Editing an antibody Fv against CyaY

The target is the iron-sulfur cluster assembly protein CyaY from Azotobacter vinelandii: MSLTEARFHELIDDLQQNVEDVFEDSDLDVDLENSAGVLSVRFENGSQLILSRQEPLRQLWLAARSGGFHFDYDEAGGRWICDASGDSLGELLARVTLEQIGEELEFPEL

The starting Fv, numbered sequentially along each chain: VH: QVTLVESGGGVVQPGRSLRLSCAFSGFSLSTSGMGVGWIRQAPGKGLEWVAHIYWEDDKYYNPALKSRFTISRDNSKNTLYLQMNSLRAEDTAVYFCARIYYGNDFLFDYWGQGTTVTVSS VL: DIQMTQSPSFLSASVGDRVSITCKASQDIKRYVAWYQQKPGKAPKLLIYYASYLQSGVPDRFSGSGSGTDFTLTISSLQPEDFATYYCQQYYSYPWTFGQGTKLEIK

Computed backbone of the complex, before any changes:
Amino acid sequence: MSLTEARFHELIDDLQQNVEDVFEDSDLDVDLENSAGVLSVRFENGSQLILSRQEPLRQLWLAARSGGFHFDYDEAGGRWICDASGDSLGELLARVTLEQIGEELEFPEL
Amino acid sequence: QVTLVESGGGVVQPGRSLRLSCAFSGFSLSTSGMGVGWIRQAPGKGLEWVAHIYWEDDKYYNPALKSRFTISRDNSKNTLYLQMNSLRAEDTAVYFCARIYYGNDFLFDYWGQGTTVTVSS
Amino acid sequence: DIQMTQSPSFLSASVGDRVSITCKASQDIKRYVAWYQQKPGKAPKLLIYYASYLQSGVPDRFSGSGSGTDFTLTISSLQPEDFATYYCQQYYSYPWTFGQGTKLEIK
């Protein structure tokens, strides 16, 4: 069953806040910007993550150094799941953060 | 305005080397989410992906070409390079330089006009 | 390597016609398909990405559909400037590969 538009935006707002909280609670010096529904995480080394919402397909898109990733929300599991790999958003965020800045961070169920 | 201009094509004999350049403007490869790459088209044929490079210097190659072709860049000159070694007749093509942008899912959104490489004896 | 097979190879149509070009992937590539337009003597132009997203500046008479292995580019009302060769491209896995092209000519 597809998400309603309102439910989709609520879920994206929640995940973006959770991601912001993880970085804000860390010792990392990051620049967080959330503008027009797009979350940008800029690390001290200049590397960046971009989390954007793609309303037509009710998807979250992540742009990272290694490429672009597309996530569908799994209502049963309460997580965002990559359409290509099956990884959760939390797993993939931890992986790309380690790759881009060498830091191990834990993300909640996303 | 985004532009890309290729140069360095020409006629060369098989087994020789050639270095292509792509001067671009209107964006910087140091900007996150950017990339540039090479796509070629043999006469009367379709498109073939050659290689591309992302803003953090990650490089990806067509495995059929990786042993002979090297992609590189100079960010201070906004220039992309393709070093082509041990050239063969099947490398005859127009070589296009194109920008990659995360906003359209890392696809080639701006292209140069191409430079022609002809490998013949 | 993932093979992309386009059909038809050649299409003759009139201004105002609705035309469709298909592309079949050799394996499931989800929605990781792009479409390009190329006019003679010019570089390709990106039209569609992620199977159905319209690139900025592309007229809305162009549309893309499909998922899995079968993909379609549709032009709802053909214009004189649409006569070109069209390529699909997969970007699900490296190496990125293109279809052989479909040449669209005026009747």

However plausible they seem, the structures and binding effects described here are predictions, not measurements.

Round 1. What follows from D to L at VH position 105? Prediction: a large predicted loss. VH D105 lies against target W61 and H70 and hydrogen-bonds to H70. With leucine, the model finds no reliable binding arrangement. Leucine is similar in shape but has no charge or side-chain hydrogen bonding, which suggests that this site needs polar chemistry. The starting design remains the running best.

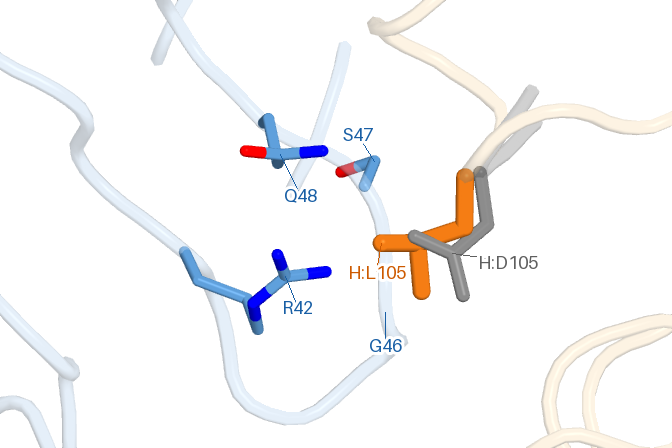
D to L at VH position 105 near target R42, G46, S47 and Q48, with the old binder overlaid on the new pose, the old side chain gray, the new orange and target residues blue. Each close-up shows one of several predicted models, with close polar atoms joined by dashes; the text follows the consensus of the predictions, so the two can differ.

Round 2. How does Y to W at VH position 102 fare? Prediction: the edit is expected to enhance affinity and is kept. Tyrosine touches target I50 and A63, whereas tryptophan reaches V38, I50 and S52. Its broader ring probably covers these strands better, outweighing a lost contact between VL Y92 and target A84.

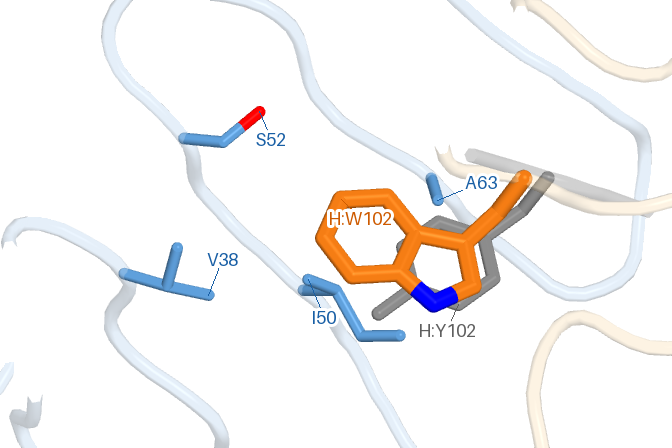
Y to W at VH position 102, with target V38, I50, S52 and A63.

Round 3. What happens with S to Y at VH position 32, E to Q at VH position 56 and Y to K at VL position 50? Prediction: computed affinity falls sharply, and the binder's placement becomes uncertain. Beforehand, VH S32 hydrogen-bonds to target Q48, VH E56 forms a salt bridge with target R65, and VL Y50 hydrogen-bonds to target Q59 and D83. Added bulk, altered charge or the missing ring could each be responsible.

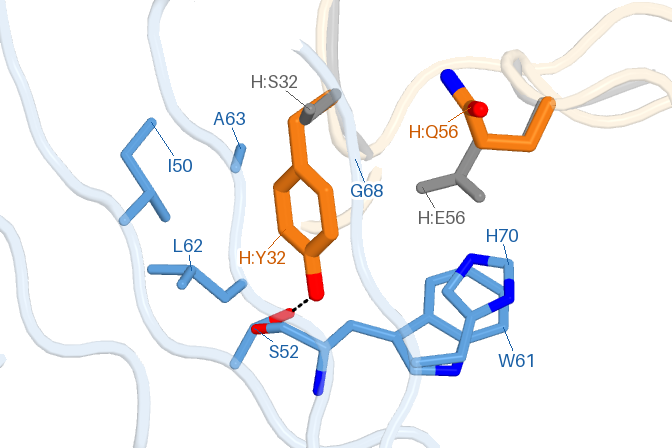
S to Y at VH position 32 and E to Q at 56 near target I50, W61 and H70, with the old binder overlaid on the new pose.

Round 4. What does G to S at VH position 103 do? Prediction: modelled affinity is about the same, so glycine stays. Neither residue makes lasting contact with the target. Neighboring VH W102 picks up target A63, without evident benefit.

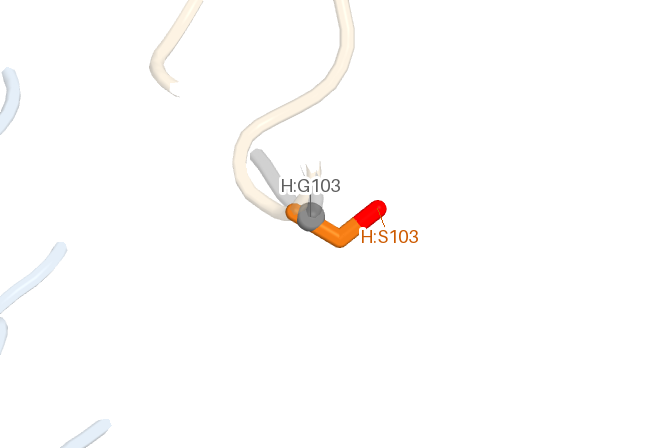
G to S at VH position 103.

Round 5. What comes of Y to L at VL position 32 and Y to V at VL position 49? Prediction: the binder is far less likely to bind, by the model, which cannot place it reliably. VL Y32 hydrogen-bonds to target H70 and D83, and framework residue VL Y49 rests against target W61. The smaller aliphatic replacements offer neither ring nor hydroxyl, though the loss cannot be assigned to either edit alone.

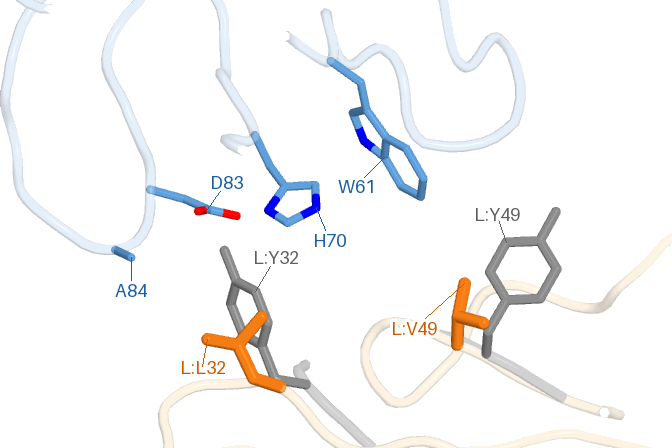
Y to L at VL position 32 and Y to V at 49, with target W61, H70, D83 and A84.

Round 6. How do G to A at VH position 33, M to V at VH position 34 and Y to T at VL position 94 fare? Prediction: a predicted gain, and all three enter the running best. VH A33 grazes target Q48 and I50, while the other edited sites stay off the target. VH S32 shifts its hydrogen bond to the backbone of target Q48 and meets S47 and R65, and VH E56 loses its bond to target S47. CDR-H1 may be settling into a better fit, but no edit is isolated.

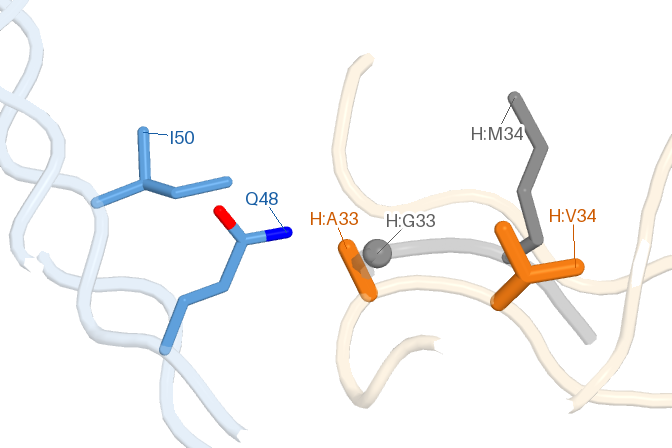
G to A at VH position 33 and M to V at 34, with target Q48 and I50.

Round 7. What about Y to T at VH position 101, G to S at VH position 103 and T to Y at VL position 94? Prediction: expected affinity holds level, and none is kept. These positions have no steady hold on the target before or after. Elsewhere, VH W55 releases target S47 and VL Y53 releases target P56.

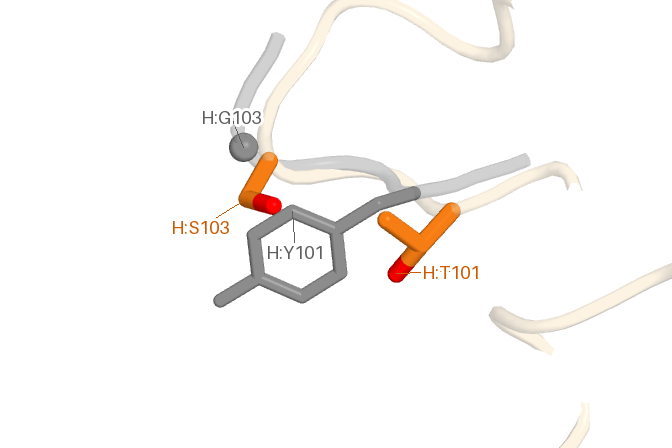
Y to T at VH position 101 and G to S at 103.

Round 8. What follows from A to T at VH position 33 and Y to V at VL position 50? Prediction: the pair is expected to reduce affinity. VH T33 meets target I50 more firmly, but VL V50 touches only target W61, giving up tyrosine's contacts with L57 and H70 and its hydrogen bonds to Q59 and D83. That probably outweighs gains elsewhere, including a bond from VL Y53 to target Q54.

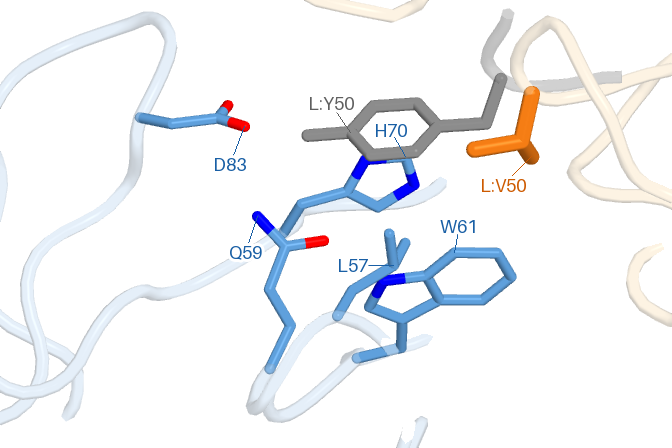
Y to V at VL position 50, with target L57, Q59, W61, H70 and D83.

Round 9. What do Y to T at VH position 101 and G to M at VH position 103 do? Prediction: little change in computed affinity, so the running best stands. Even the long methionine finds no stable partner on the target. VH Y54 gains contact with target R65, while VH W55 loses target N45.

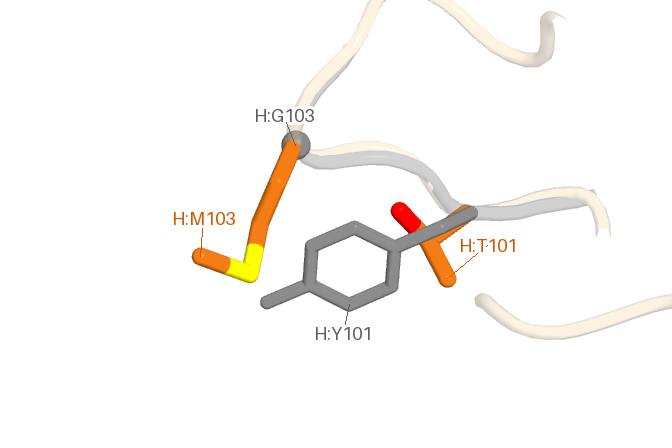
Y to T at VH position 101 and G to M at 103.

Round 10. What happens in VH with A to V at position 33, Y to T at position 101 and G to S at position 103? Prediction: no clear predicted gain or loss, and nothing is carried forward. VH V33 sits against target Q48, I50 and A63, a fuller contact than alanine makes. The other edited residues remain off the target, and VL Y53 loses target P56, so opposing effects may cancel.

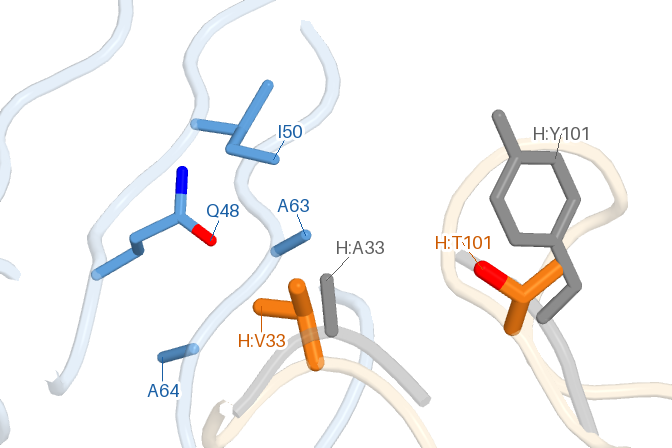
A to V at VH position 33 and Y to T at 101, with target Q48, I50, A63 and A64.

Round 11. How do G to S at VH position 103 and T to Y at VL position 94 fare? Prediction: modelled affinity rises, and both are kept. Neither site steadily touches the target, so contacts do not explain the result. Round 7 differs only in having threonine at VH position 101, which suggests that VH Y101 is useful indirectly.

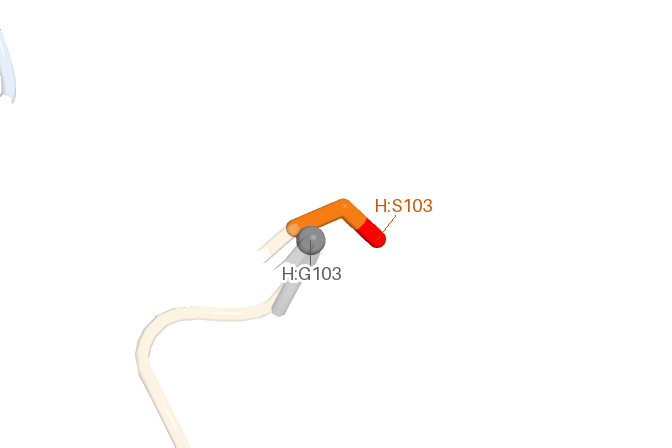
G to S at VH position 103.

Round 12. What comes of T to D at VH position 31, H to L at VH position 52 and Y to T at VL position 94? Prediction: binding is about as likely as before, by the model, and the edits are dropped. Of the three, only VH D31 reaches the target, hydrogen-bonding to Q48. VH Y54 also bonds to the backbone of target A64, but VH D58 loses its close fit with target R65. New hydrogen bonds may merely repay the cost of displacing water.

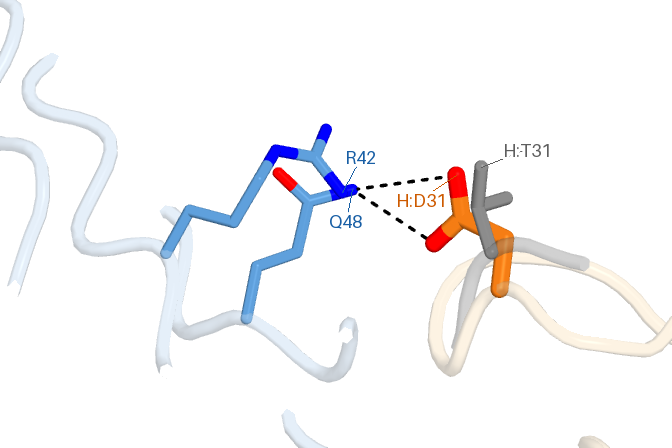
T to D at VH position 31, with target R42 and Q48.

Round 13. What about W to Y at VH position 55 with Y to F at VL position 53? Prediction: computed affinity falls. VH Y55 retains target G46 and S47 and bonds to the backbone of N45, but gives up R65, whose positive charge suits a broad aromatic face. VL F53 retains target L57 and W61 but loses Q54 and P56. Either retreat could contribute.

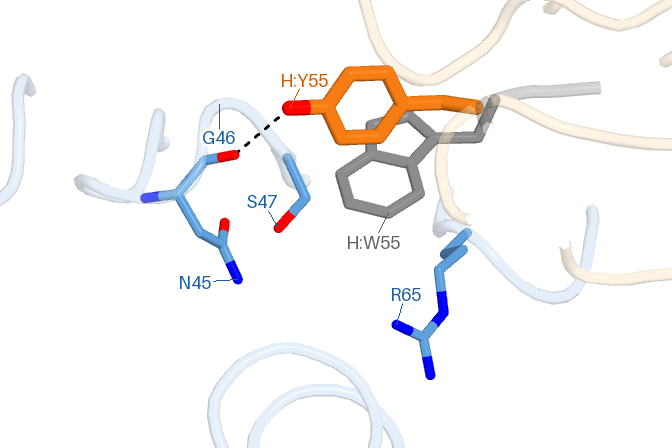
W to Y at VH position 55, with target N45, G46, S47 and R65.

Round 14. What does W to Y at VH position 55 do alone? Prediction: expected affinity is roughly unchanged, and tryptophan stays. Tyrosine only brushes target N45, leaving G46, S47 and R65, while VH E56 takes over from VH D58 in lying against target R65. Tryptophan thus appears replaceable, and round 13's loss points to VL F53 in that setting or to the combination.

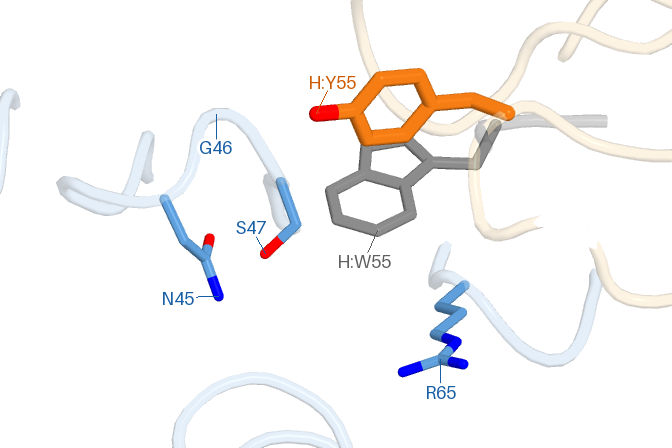
W to Y at VH position 55, beside target N45, G46, S47 and R65.

Round 15. What follows from Y to T at VH position 101 and S to Q at VH position 103? Prediction: a slight predicted loss. Neither position engages the target before or after, and VH W55 even gains target A64, so the contacts leave the dip unexplained.

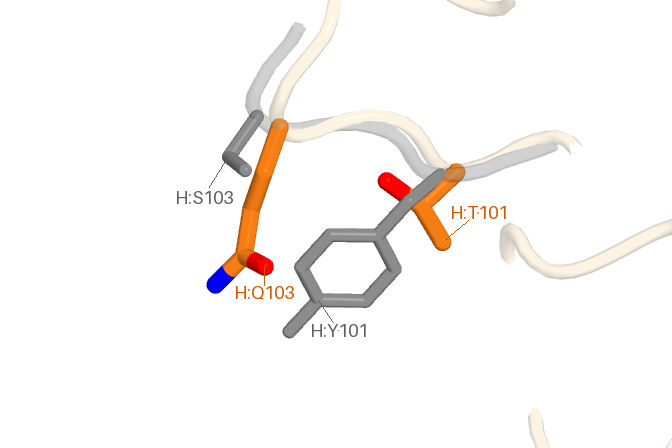
Y to T at VH position 101 and S to Q at 103.

Round 16. How does D to I at VH position 105 fare? Prediction: the edit is expected to reduce affinity greatly, and no dependable complex emerges. Like leucine, isoleucine cannot reproduce aspartate's hydrogen bond to target H70. Hydrophobic bulk seems a poor substitute, even beside target W61.

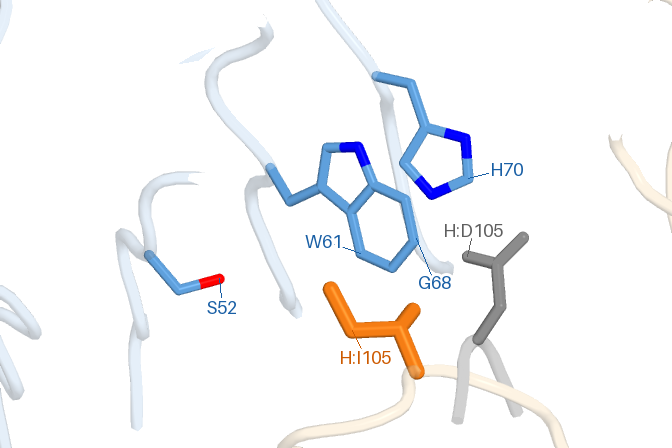
D to I at VH position 105, with target S52, W61, G68 and H70.

Round 17. What happens with A to V at VH position 33 and Y to F at VL position 53? Prediction: the design is more likely to bind, by the model, and becomes the running best. VH V33 nestles against target Q48 and I50, which alanine only skims. VL F53 this time keeps tyrosine's contacts with target Q54, P56, L57 and W61. Better filling by valine is a plausible cause, but neither edit is isolated, and rounds 10 and 13 show that neither guarantees a gain.

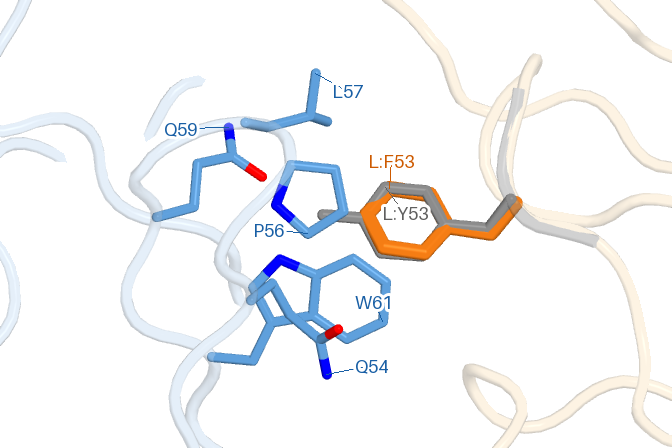
Y to F at VL position 53, with target Q54, P56, L57, Q59 and W61.

Round 18. What comes of V to A at VH position 33, E to D at VH position 56 and F to Y at VL position 53? Prediction: modelled affinity falls steeply. VH D56 forms a salt bridge with target R65 that glutamate no longer makes, but VH S32 and D58 lose their close fit with that arginine, and VH W55 loses target N45. VH A33 leaves target Q48 and I50, and VL Y53 misses target P56. Beyond the reversal of round 17, the shorter acid may disturb the arrangement around target R65.

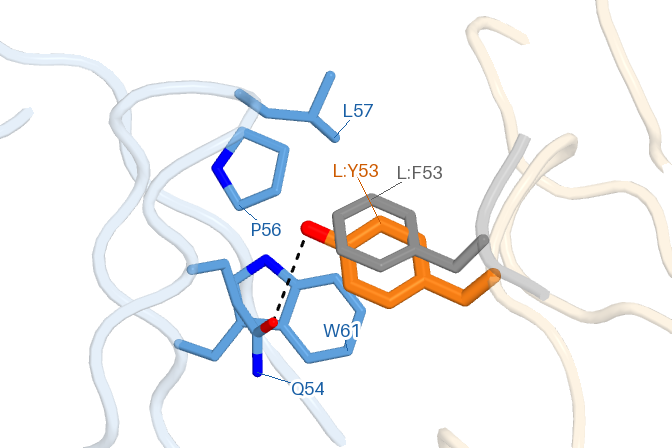
F to Y at VL position 53, with target Q54, P56, L57 and W61.

The best design overall comes from round 17: VH: QVTLVESGGGVVQPGRSLRLSCAFSGFSLSTSVVGVGWIRQAPGKGLEWVAHIYWEDDKYYNPALKSRFTISRDNSKNTLYLQMNSLRAEDTAVYFCARIYWSNDFLFDYWGQGTTVTVSS VL: DIQMTQSPSFLSASVGDRVSITCKASQDIKRYVAWYQQKPGKAPKLLIYYASFLQSGVPDRFSGSGSGTDFTLTISSLQPEDFATYYCQQYYSYPWTFGQGTKLEIK

It shows a large predicted gain over the start. In VH it carries G to V at position 33, M to V at 34, Y to W at 102 and G to S at 103, and in VL it carries Y to F at position 53.

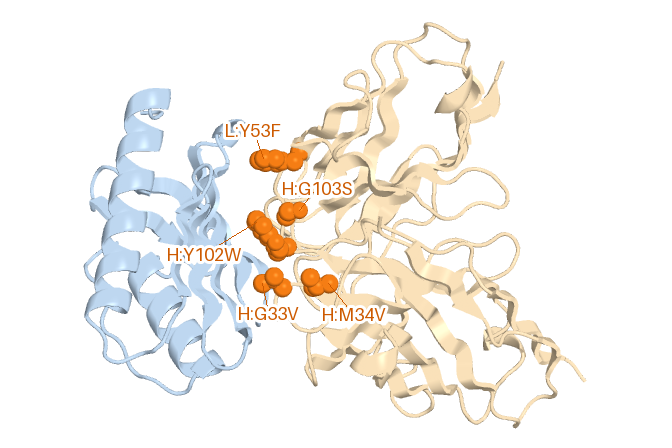
The final complex, with the target pale blue, the binder pale orange and side chains that differ from the start as orange spheres.

The predictions favor a binder that surrounds target W61, H70 and D83 with aromatic rings and well-placed polar groups. That means aspartate at VH position 105 to bond with target H70, tyrosines at VL positions 32 and 50 to bond with target H70, Q59 and D83 between them, and rings at VL positions 49 and 53 against target W61. Across the target strands bearing I50 and A63, they favor nonpolar cover: tryptophan at VH position 102 and, in the final combination, valine at VH position 33, alongside the unedited VH F106. Near target Q48 and R65, the favored design uses small, polar VH S32, an aromatic residue at VH position 55 and a salt bridge from VH D58.

The predictions argue against aliphatic residues at VH position 105 and, on evidence from combined edits, against removing the rings at VL positions 32, 49 and 50, placing threonine at VH position 101 or shortening VH E56. An added hydrogen bond or salt bridge brings no assured gain in predicted affinity, especially when neighboring contacts give way.